# Shaping a minibinder for barstar

A tryptophan in a loop marks the binding site on this target, a Bacteroidota barstar, or inhibitor of the ribonuclease barnase. The site also includes several aspartates and a second loop bearing a proline and a phenylalanine. All structures and binding outcomes here are computed, and none has been measured.

Target sequence: MGCMPKWERSHYLYKRKSAMEQQIIINGDVISDIPSFYREINRVFMAGEDWQLGDSLDAFNDLLYGGFGVIKNAGPVVLLWRNMERSRTALGYDVTKRYYEEKLLPDSPFNKEHFREKLDELNNGTGQTYFDILLEIIAAHPNITLQSIS

Starting binder, 93 residues: MKKELEKVIKVYLKLKERLEKRDDPKFPRPLAASAKIPLDENDPKDKVDIRIVREGDKFLVRIDPNGDDDGDNYPLEEMSVEEAIEKIKKVVE

Folding the sequences together gives this model.
């Protein structure tokens, strides 16, 4: 499974294939925590922009609607996630727990009731990890197909 | 400086326009948008963070120097376009 096809060739068939299905590769090898996830997302999706996507789940959701960055419209997209299981582990229980705990620090400006509820759900085994939430966001965009690759 | 200010305002307006287009288009619009806008290519810490959340007809905004916010459910403030531009000017100066 390769990277996105080389579309610079002026072959009509390649242009039609690329326009009908866009392939985007996320490199799970460089994702070790939440900041590194958003660095990879910005590298892959925002290279043609003079601004960067913010480090938030809402921003990631906005990105997947298309209209800026590498996804120009709501056409079919295949997200190829390299080493996806490594990303699942990196954005798993421990990272998610620390994420919620940081929002609950005494001087934190965040909505503490929300994050306390999320932390409680995680601790009792009913909560989602950060990776689970990312998958849920991707699944909410029917034009996007997620595939795990090596 | 003047080019950096125009860049930040342009990004803000672009994000707000995306959220305003909630009428019945072919493509759903997101309810929230977030951007980090670099001010100096040689200093990655010199940036502005903008977050906009649409709640009905209200637009809740955060404009923050240095881009230190990285989570959801941030405290946000209702701002008009004019108020947001004034905040951007203060932050970029």
């Amino acid at each position: 499974m390769g990277c996105m096809p080389k579309w610079e060739r002026s072959h009509y068939l390649y242009k039609r294939k690329s326009a009908m299905e866009q392939q985007i590769i996320i490199n799970g090898d460089v994702i070790s925590d939440i900041p590194s996830f958003y660095r990879e997302i910005n590298r892959v999706f925002m290279a043609g922009e003079d601004w960067q996507l913010g480090d938030s789940l809402d921003a990631f959701n906005d990105l997947l609607y298309g209209g800026f960055g590498v996804i120009k419209n709501a056409g079919p997209v295949v997200l190829l996630w390299r080493n996806m299981e490594r990303s699942r582990t990196a954005l798993g229980y421990d990272v998610t727990k620390r994420y919620y705990e940081e929002k609950l620090l005494p001087d934190s400006p965040f909505n503490k009731e929300h994050f306390r509820e999320k932390l409680d759900e995680l601790n009792n085994g009913t909560g989602q990890t950060y990776f689970d939430i990312l998958l849920e966001i991707i699944a909410a965009h029917p034009n996007i197909t997620l595939q795990s690759i090596s | 400086m003047k080019k950096e200010l125009e860049k930040v305002i342009k990004v803000y307006l672009k994000l707000k326009e995306r959220l305003e287009k909630r009428d019945d288009p072919k493509f759903p619009r997101p309810l929230a948008a977030s951007a980090k806008i670099p001010l100096d290519e040689n200093d990655p810490k010199d940036k502005v963070d903008i977050r906009i959340v649409r709640e009905g007809d209200k637009f809740l905004v955060r404009i923050d120097p240095n881009g230190d916010d990285d989570g959801d459910n941030y405290p946000l403030e209702e701002m008009s376009v004019e108020e947001a531009i004034e905040k951007i000017k203060k932050v970029v100066e």

Each mutant is built on and compared with the template, the best design so far. Replacements are always in the binder, and target residues are identified as such.

## 1. R18L

R18, in helix 1, forms a salt bridge with target D62, hydrogen-bonds to the backbone of target G66 and rests against target F68. Does the R18L mutant retain less affinity than the starting design?

Prediction: Yes, it retains far less, and the template stays.

No reliable bound arrangement emerges. Leucine can make neither polar contact, which suggests that the starting interface depends on them.

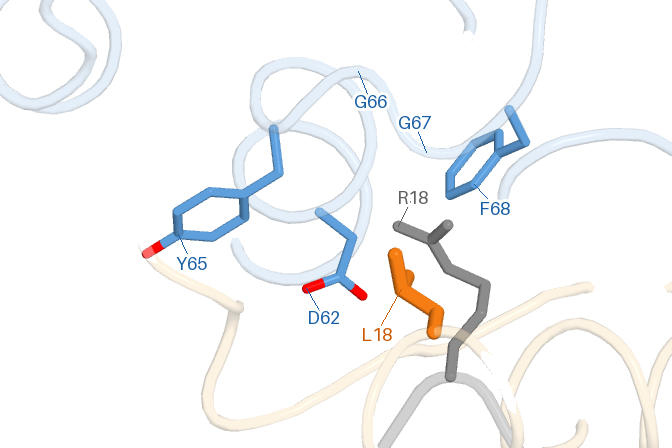
R18L, with the old side chain in gray, the new one in orange, and target D62, G66 and F68 in blue. Dashes in these pictures mark polar contacts in a single prediction; some don't hold up in repeat predictions, and the text doesn't count them.

## 2. K36Y

K36, in strand 1, pairs backbones with target Q52, lies against target Q52 and G54, and forms a salt bridge with target D55. What consequence would K36Y have for target engagement?

Prediction: Probably much weaker engagement. K36 is kept.

Tyrosine preserves only the backbone bond. The binder shifts, bringing its D24 to target Y65 and its F27 to target I137. A bulky, neutral ring may fit poorly where a flexible lysine met an acidic loop.

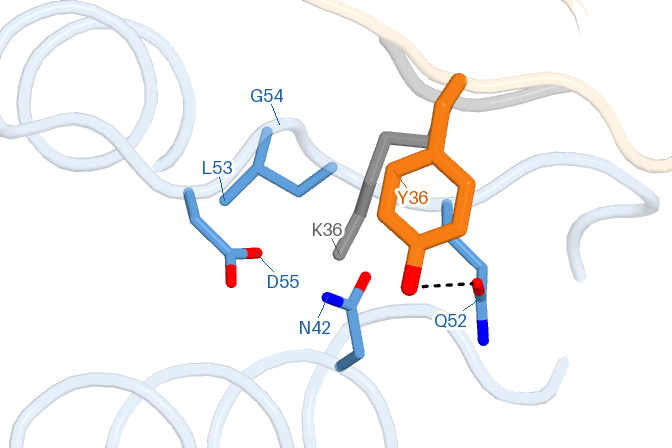
K36Y beside target Q52, G54 and D55.

## 3. A35Q

A35, in strand 1, sits against the loop tryptophan, target W51. How would binding shift if the binder took on A35Q?

Prediction: It would likely weaken sharply, so alanine stays.

The mutant cannot be placed on the target with confidence. The space beside the tryptophan probably admits a methyl group but not a longer, polar side chain.

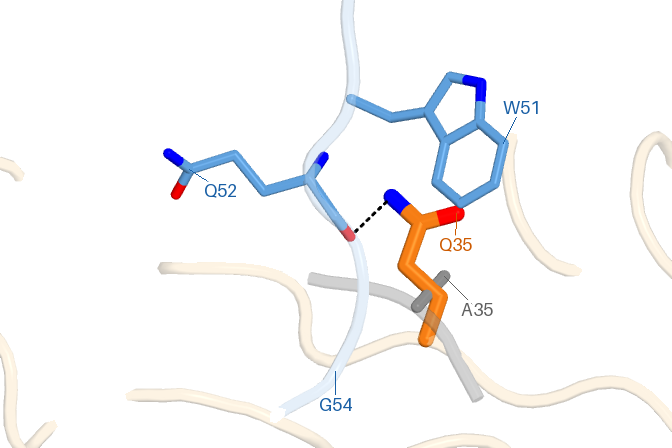
A35Q with target W51, Q52 and G54.

## 4. Y74L

Y74, in a binder loop, leans on target F110. Does the Y74L mutant hold less affinity than the template?

Prediction: No, it holds more, and it becomes the template.

L74 only grazes target P109 and F110, so the contacts do not explain the gain. A medium-sized aliphatic side chain may simply be easier to accommodate here.

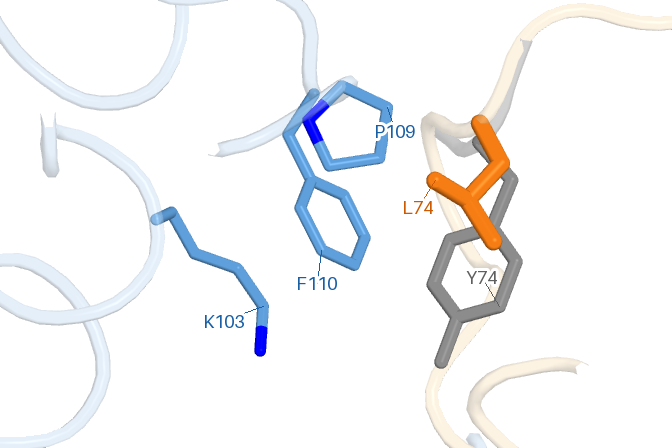
Y74L near target K103, P109 and F110.

## 5. P75L

P75, next along that loop, touches target P109. What would you expect P75L to do to target engagement?

Prediction: Probably stronger engagement. P75L is carried forward.

L75 makes a backbone-to-backbone hydrogen bond with target P109 and contacts target P109, F110 and N111. Leucine has the backbone NH that proline lacks, a plausible source of the gain. Elsewhere, binder K14, R29 and D69 pick up contacts with target E49, N61 and P109 respectively, while R18 loses a bond to the backbone of target D62.

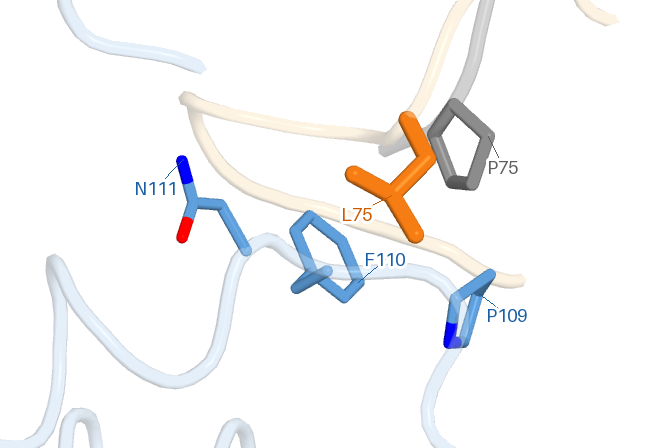
P75L alongside target P109, F110 and N111.

## 6. V11I/R18L

In helix 1, V11 touches target W51, while R18 still engages target D62, G66 and F68. How would binding shift with V11I/R18L?

Prediction: It would probably not shift. Neither replacement is kept.

I11 stays against target W51, and L18 trades polar bonds for packing against target G67 and F68. Binder L15 also reaches target F68, and R22 bonds to the backbone of target G66. The remodelled binder loop may now make R18 dispensable, although compensation by V11I cannot be excluded.

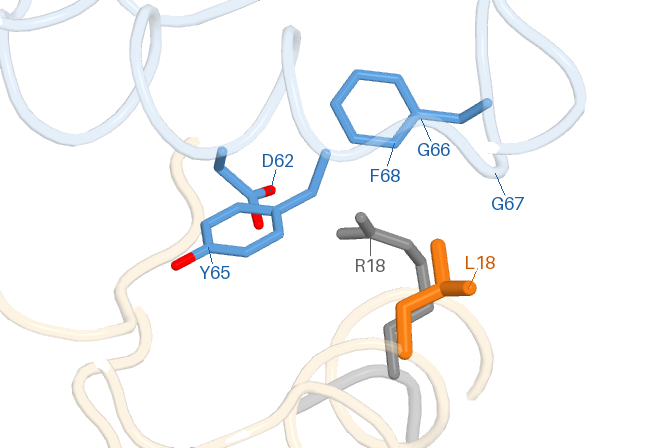
R18L with target D62, G66, G67 and F68.

## 7. D70E

Loop residue D70 lies against target D55, a like charge, and its backbone hydrogen-bonds to target K103. Does the D70E mutant retain less affinity than the template?

Prediction: No, it retains about the same, and D70 stays.

Glutamate repeats these contacts. The extra methylene leaves the charge unchanged, so any repulsion presumably persists.

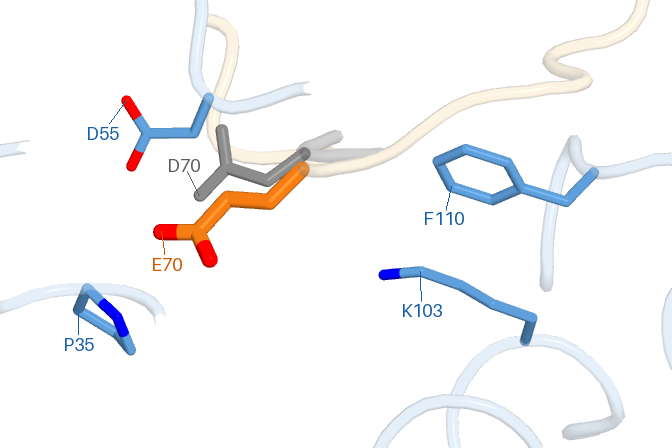
D70E near target D55 and K103.

## 8. R22L

R22, in a loop, forms a salt bridge with target D62 and rests on target Y65. What consequence would R22L have for engagement?

Prediction: Probably no change. The template keeps R22.

Leucine retains the contact with target Y65 but loses the salt bridge. Binder R18 gains a bond to the backbone of target D62, which may offset that loss.

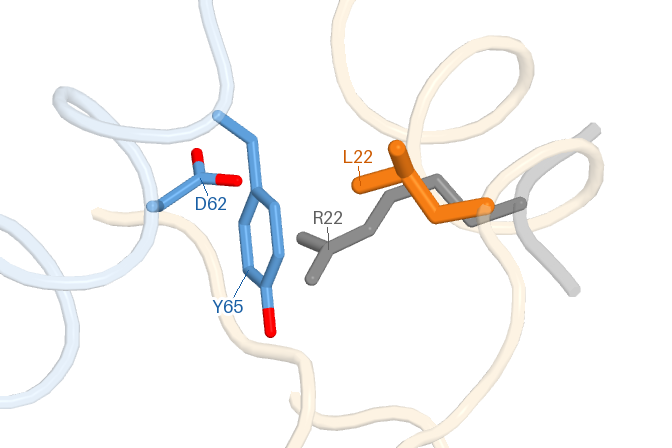
R22L beside target D62 and Y65.

## 9. R51Y/D69L

Binder R51, in strand 2, has no lasting contact with the target, while loop residue D69 lies against target P109 and F110. How would binding respond to R51Y/D69L?

Prediction: It would probably strengthen. Both replacements enter the template.

Y51 settles against target S56 and D58 and hydrogen-bonds to the latter, whereas L69 only brushes target P109 and F110. Binder K47 gains a bond to target Q52, and K14 and K36 lose their salt bridges. The tyrosine's ring and hydroxyl may help, as may removing a negative charge near an acidic site, but the two replacements cannot be credited separately.

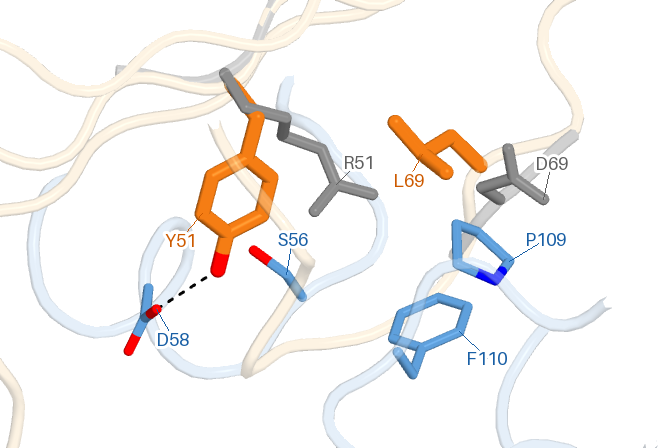
R51Y/D69L with target S56, D58, P109 and F110.

## 10. D72I/L74W

Loop residue D72 touches target S56 and L57 and hydrogen-bonds to the backbone of target L57 and D58, despite the latter's like charge. Its own backbone bonds to target Y99, and L74 now rests on target F110. Does the D72I/L74W mutant retain less affinity than the template?

Prediction: Yes, it retains less, and the pair is dropped.

I72 contacts target F110 instead, and W74 scarcely reaches target P109. Isoleucine's side chain cannot accept hydrogen bonds from the target backbone, and tryptophan may be too bulky. Either could account for the decline.

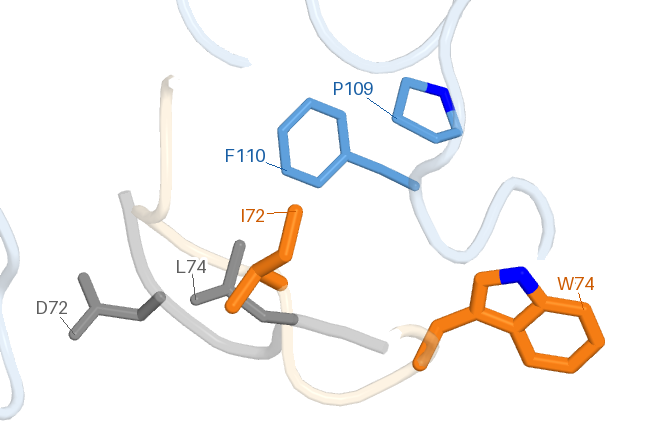
D72I/L74W near target P109 and F110, with the old binder laid onto the new pose.

## 11. D24N/L75R

In separate loops, D24 hydrogen-bonds to target Y65, and L75 contacts target P109 and F110, pairing backbones with the proline. What would D24N/L75R mean for target engagement?

Prediction: Probably no change, so the template stands.

N24 has no persistent partner. R75 keeps its backbone bond and packing with target P109 and adds a bond to the backbone of target S108, while binder D70 gains a salt bridge with target K103. This fits the idea that the backbone matters most at position 75.

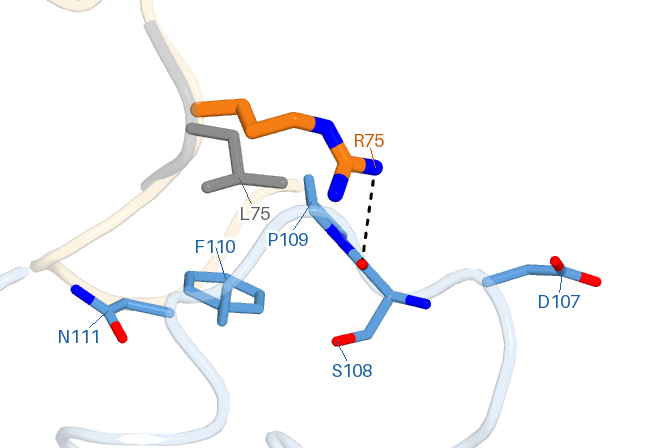
L75R alongside target S108, P109 and F110.

## 12. D24E

The template's loop residue D24 still hydrogen-bonds to target Y65. How would binding shift if the binder took on D24E?

Prediction: It would probably stay level. D24 remains.

E24 makes no lasting contact, suggesting that the bond to target Y65 contributes little.

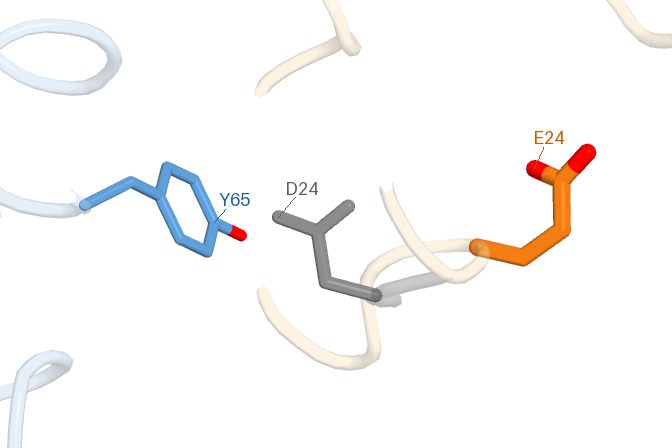
D24E near target Y65.

## 13. A33V/L74D

A33, in strand 1, just skims target D62, and loop residue L74 lies on target F110. Does the A33V/L74D mutant have less affinity than the template?

Prediction: Yes, it has less. Neither replacement is adopted.

V33 presses against target D62. D74 pairs backbones with target P109 but gives up the packing on target F110. A carboxylate may suit that nonpolar patch poorly, though valine beside an acidic residue could also be responsible.

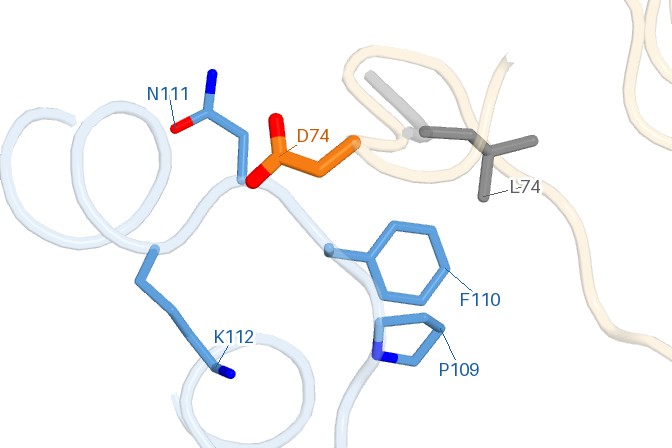
L74D with target P109, F110 and N111, the old binder superimposed on the new pose.

## 14. L74V

In the binder loop, L74 has target F110 as its packing partner. What consequence would you expect L74V to have for engagement?

Prediction: Probably no change, and leucine stays.

V74 touches target P109 and F110, and binder L69 also settles on that phenylalanine. A smaller branched side chain apparently supplies enough nonpolar surface.

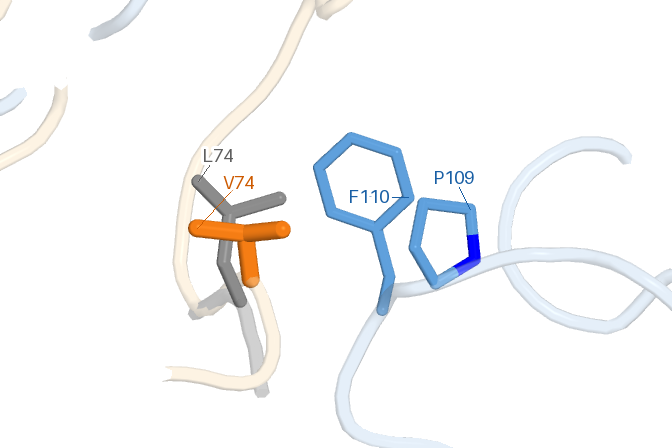
L74V beside target P109 and F110.

## 15. K7R

K7, in helix 1, lies against target D50 and hydrogen-bonds to its backbone. How would binding move with K7R?

Prediction: It would probably not move. K7 is retained.

Arginine makes the same contacts, so either long, positively charged hydrogen-bond donor seems to serve.

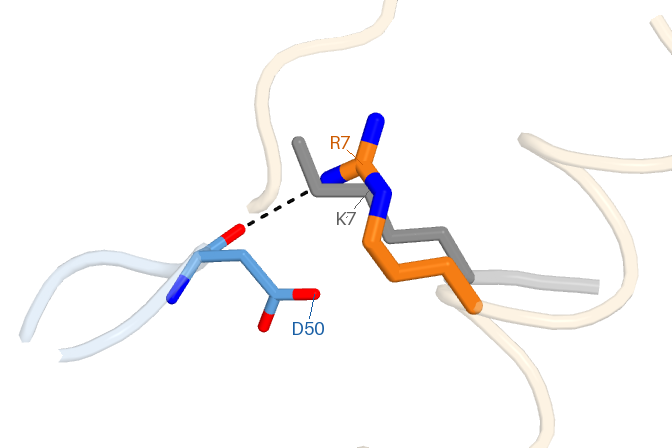
K7R next to target D50.

## 16. R62A/G71V

Binder R62, in strand 3, touches target P109, and loop residue G71 shares a backbone hydrogen bond with target D55. Does the R62A/G71V mutant retain less affinity than the template?

Prediction: Yes, far less. The template is unchanged.

Neither new residue holds a steady contact. Alanine probably lacks the necessary reach, and valine may block a loop shape that glycine allows. Their shares of the loss are unknown.

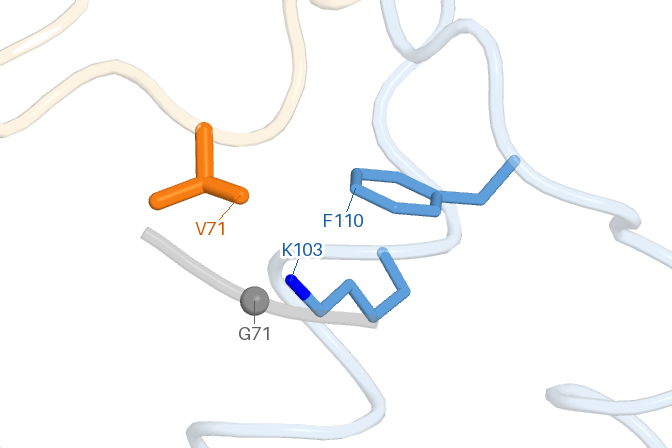
G71V near target K103 and F110, with the old binder overlaid on the new pose.

## 17. L74A

Loop residue L74 still rests against target F110. What would L74A do to target engagement?

Prediction: Probably weaker engagement, so L74 is kept.

A74 still touches target F110, but contacts elsewhere rearrange, with binder R18 losing its bond to the backbone of target D62. Since valine is tolerated, a lone methyl group probably buries too little surface.

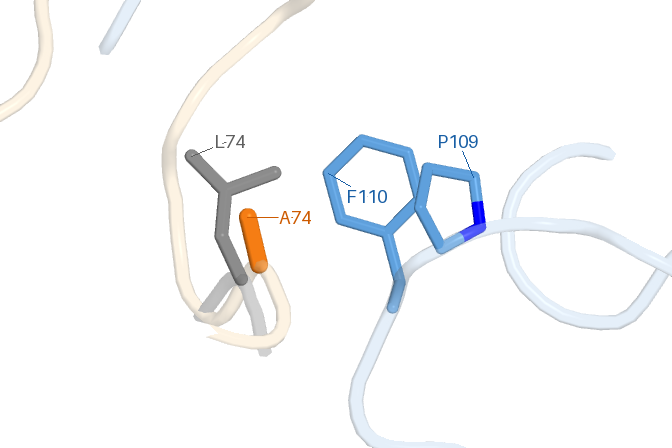
L74A beside target P109 and F110.

## What does this target want from a binder?

The best design is mutant 9, which carries R51Y/D69L/Y74L/P75L. It is predicted to bind far better than the start, with a confidently modelled interface.

Final sequence: MKKELEKVIKVYLKLKERLEKRDDPKFPRPLAASAKIPLDENDPKDKVDIYIVREGDKFLVRIDPNGDLDGDNLLLEEMSVEEAIEKIKKVVE

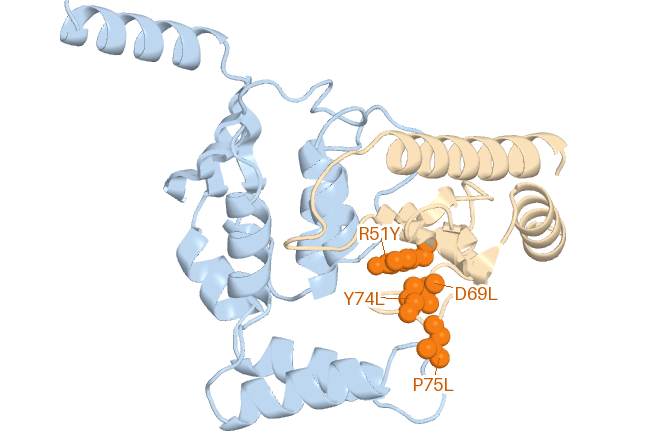
The final complex, with the target in pale blue, the binder in pale orange and the side chains that differ from the start as orange spheres.

Around target W51, the predictions favor nonpolar residues at binder positions 11 and 15 and a small alanine at 35. Binder S34 and K36 pair backbones with target G54 and Q52, with lysine preferred to tyrosine at 36.

Along the acidic stretch from target D55 to D62, the favored design offers arginines at 18, 22 and 29, glycine at 71 and a backbone-binding aspartate at 72. Its Y51 also bonds to target D58. The evidence for Y51, G71 and D72 comes only from paired replacements, and R29 is untested.

At target P109 and F110, the predictions favor leucine or valine at binder position 74 and a backbone NH at 75, with binder R62 packing alongside.

They argue against glutamine at 35, alanine or tyrosine at 74, proline at 75, and removing R18 without support elsewhere. The pairs R62A/G71V, D72I/L74W and A33V/L74D are also disfavored, while conservative replacements at 7, 24 and 70 are expected to make little difference.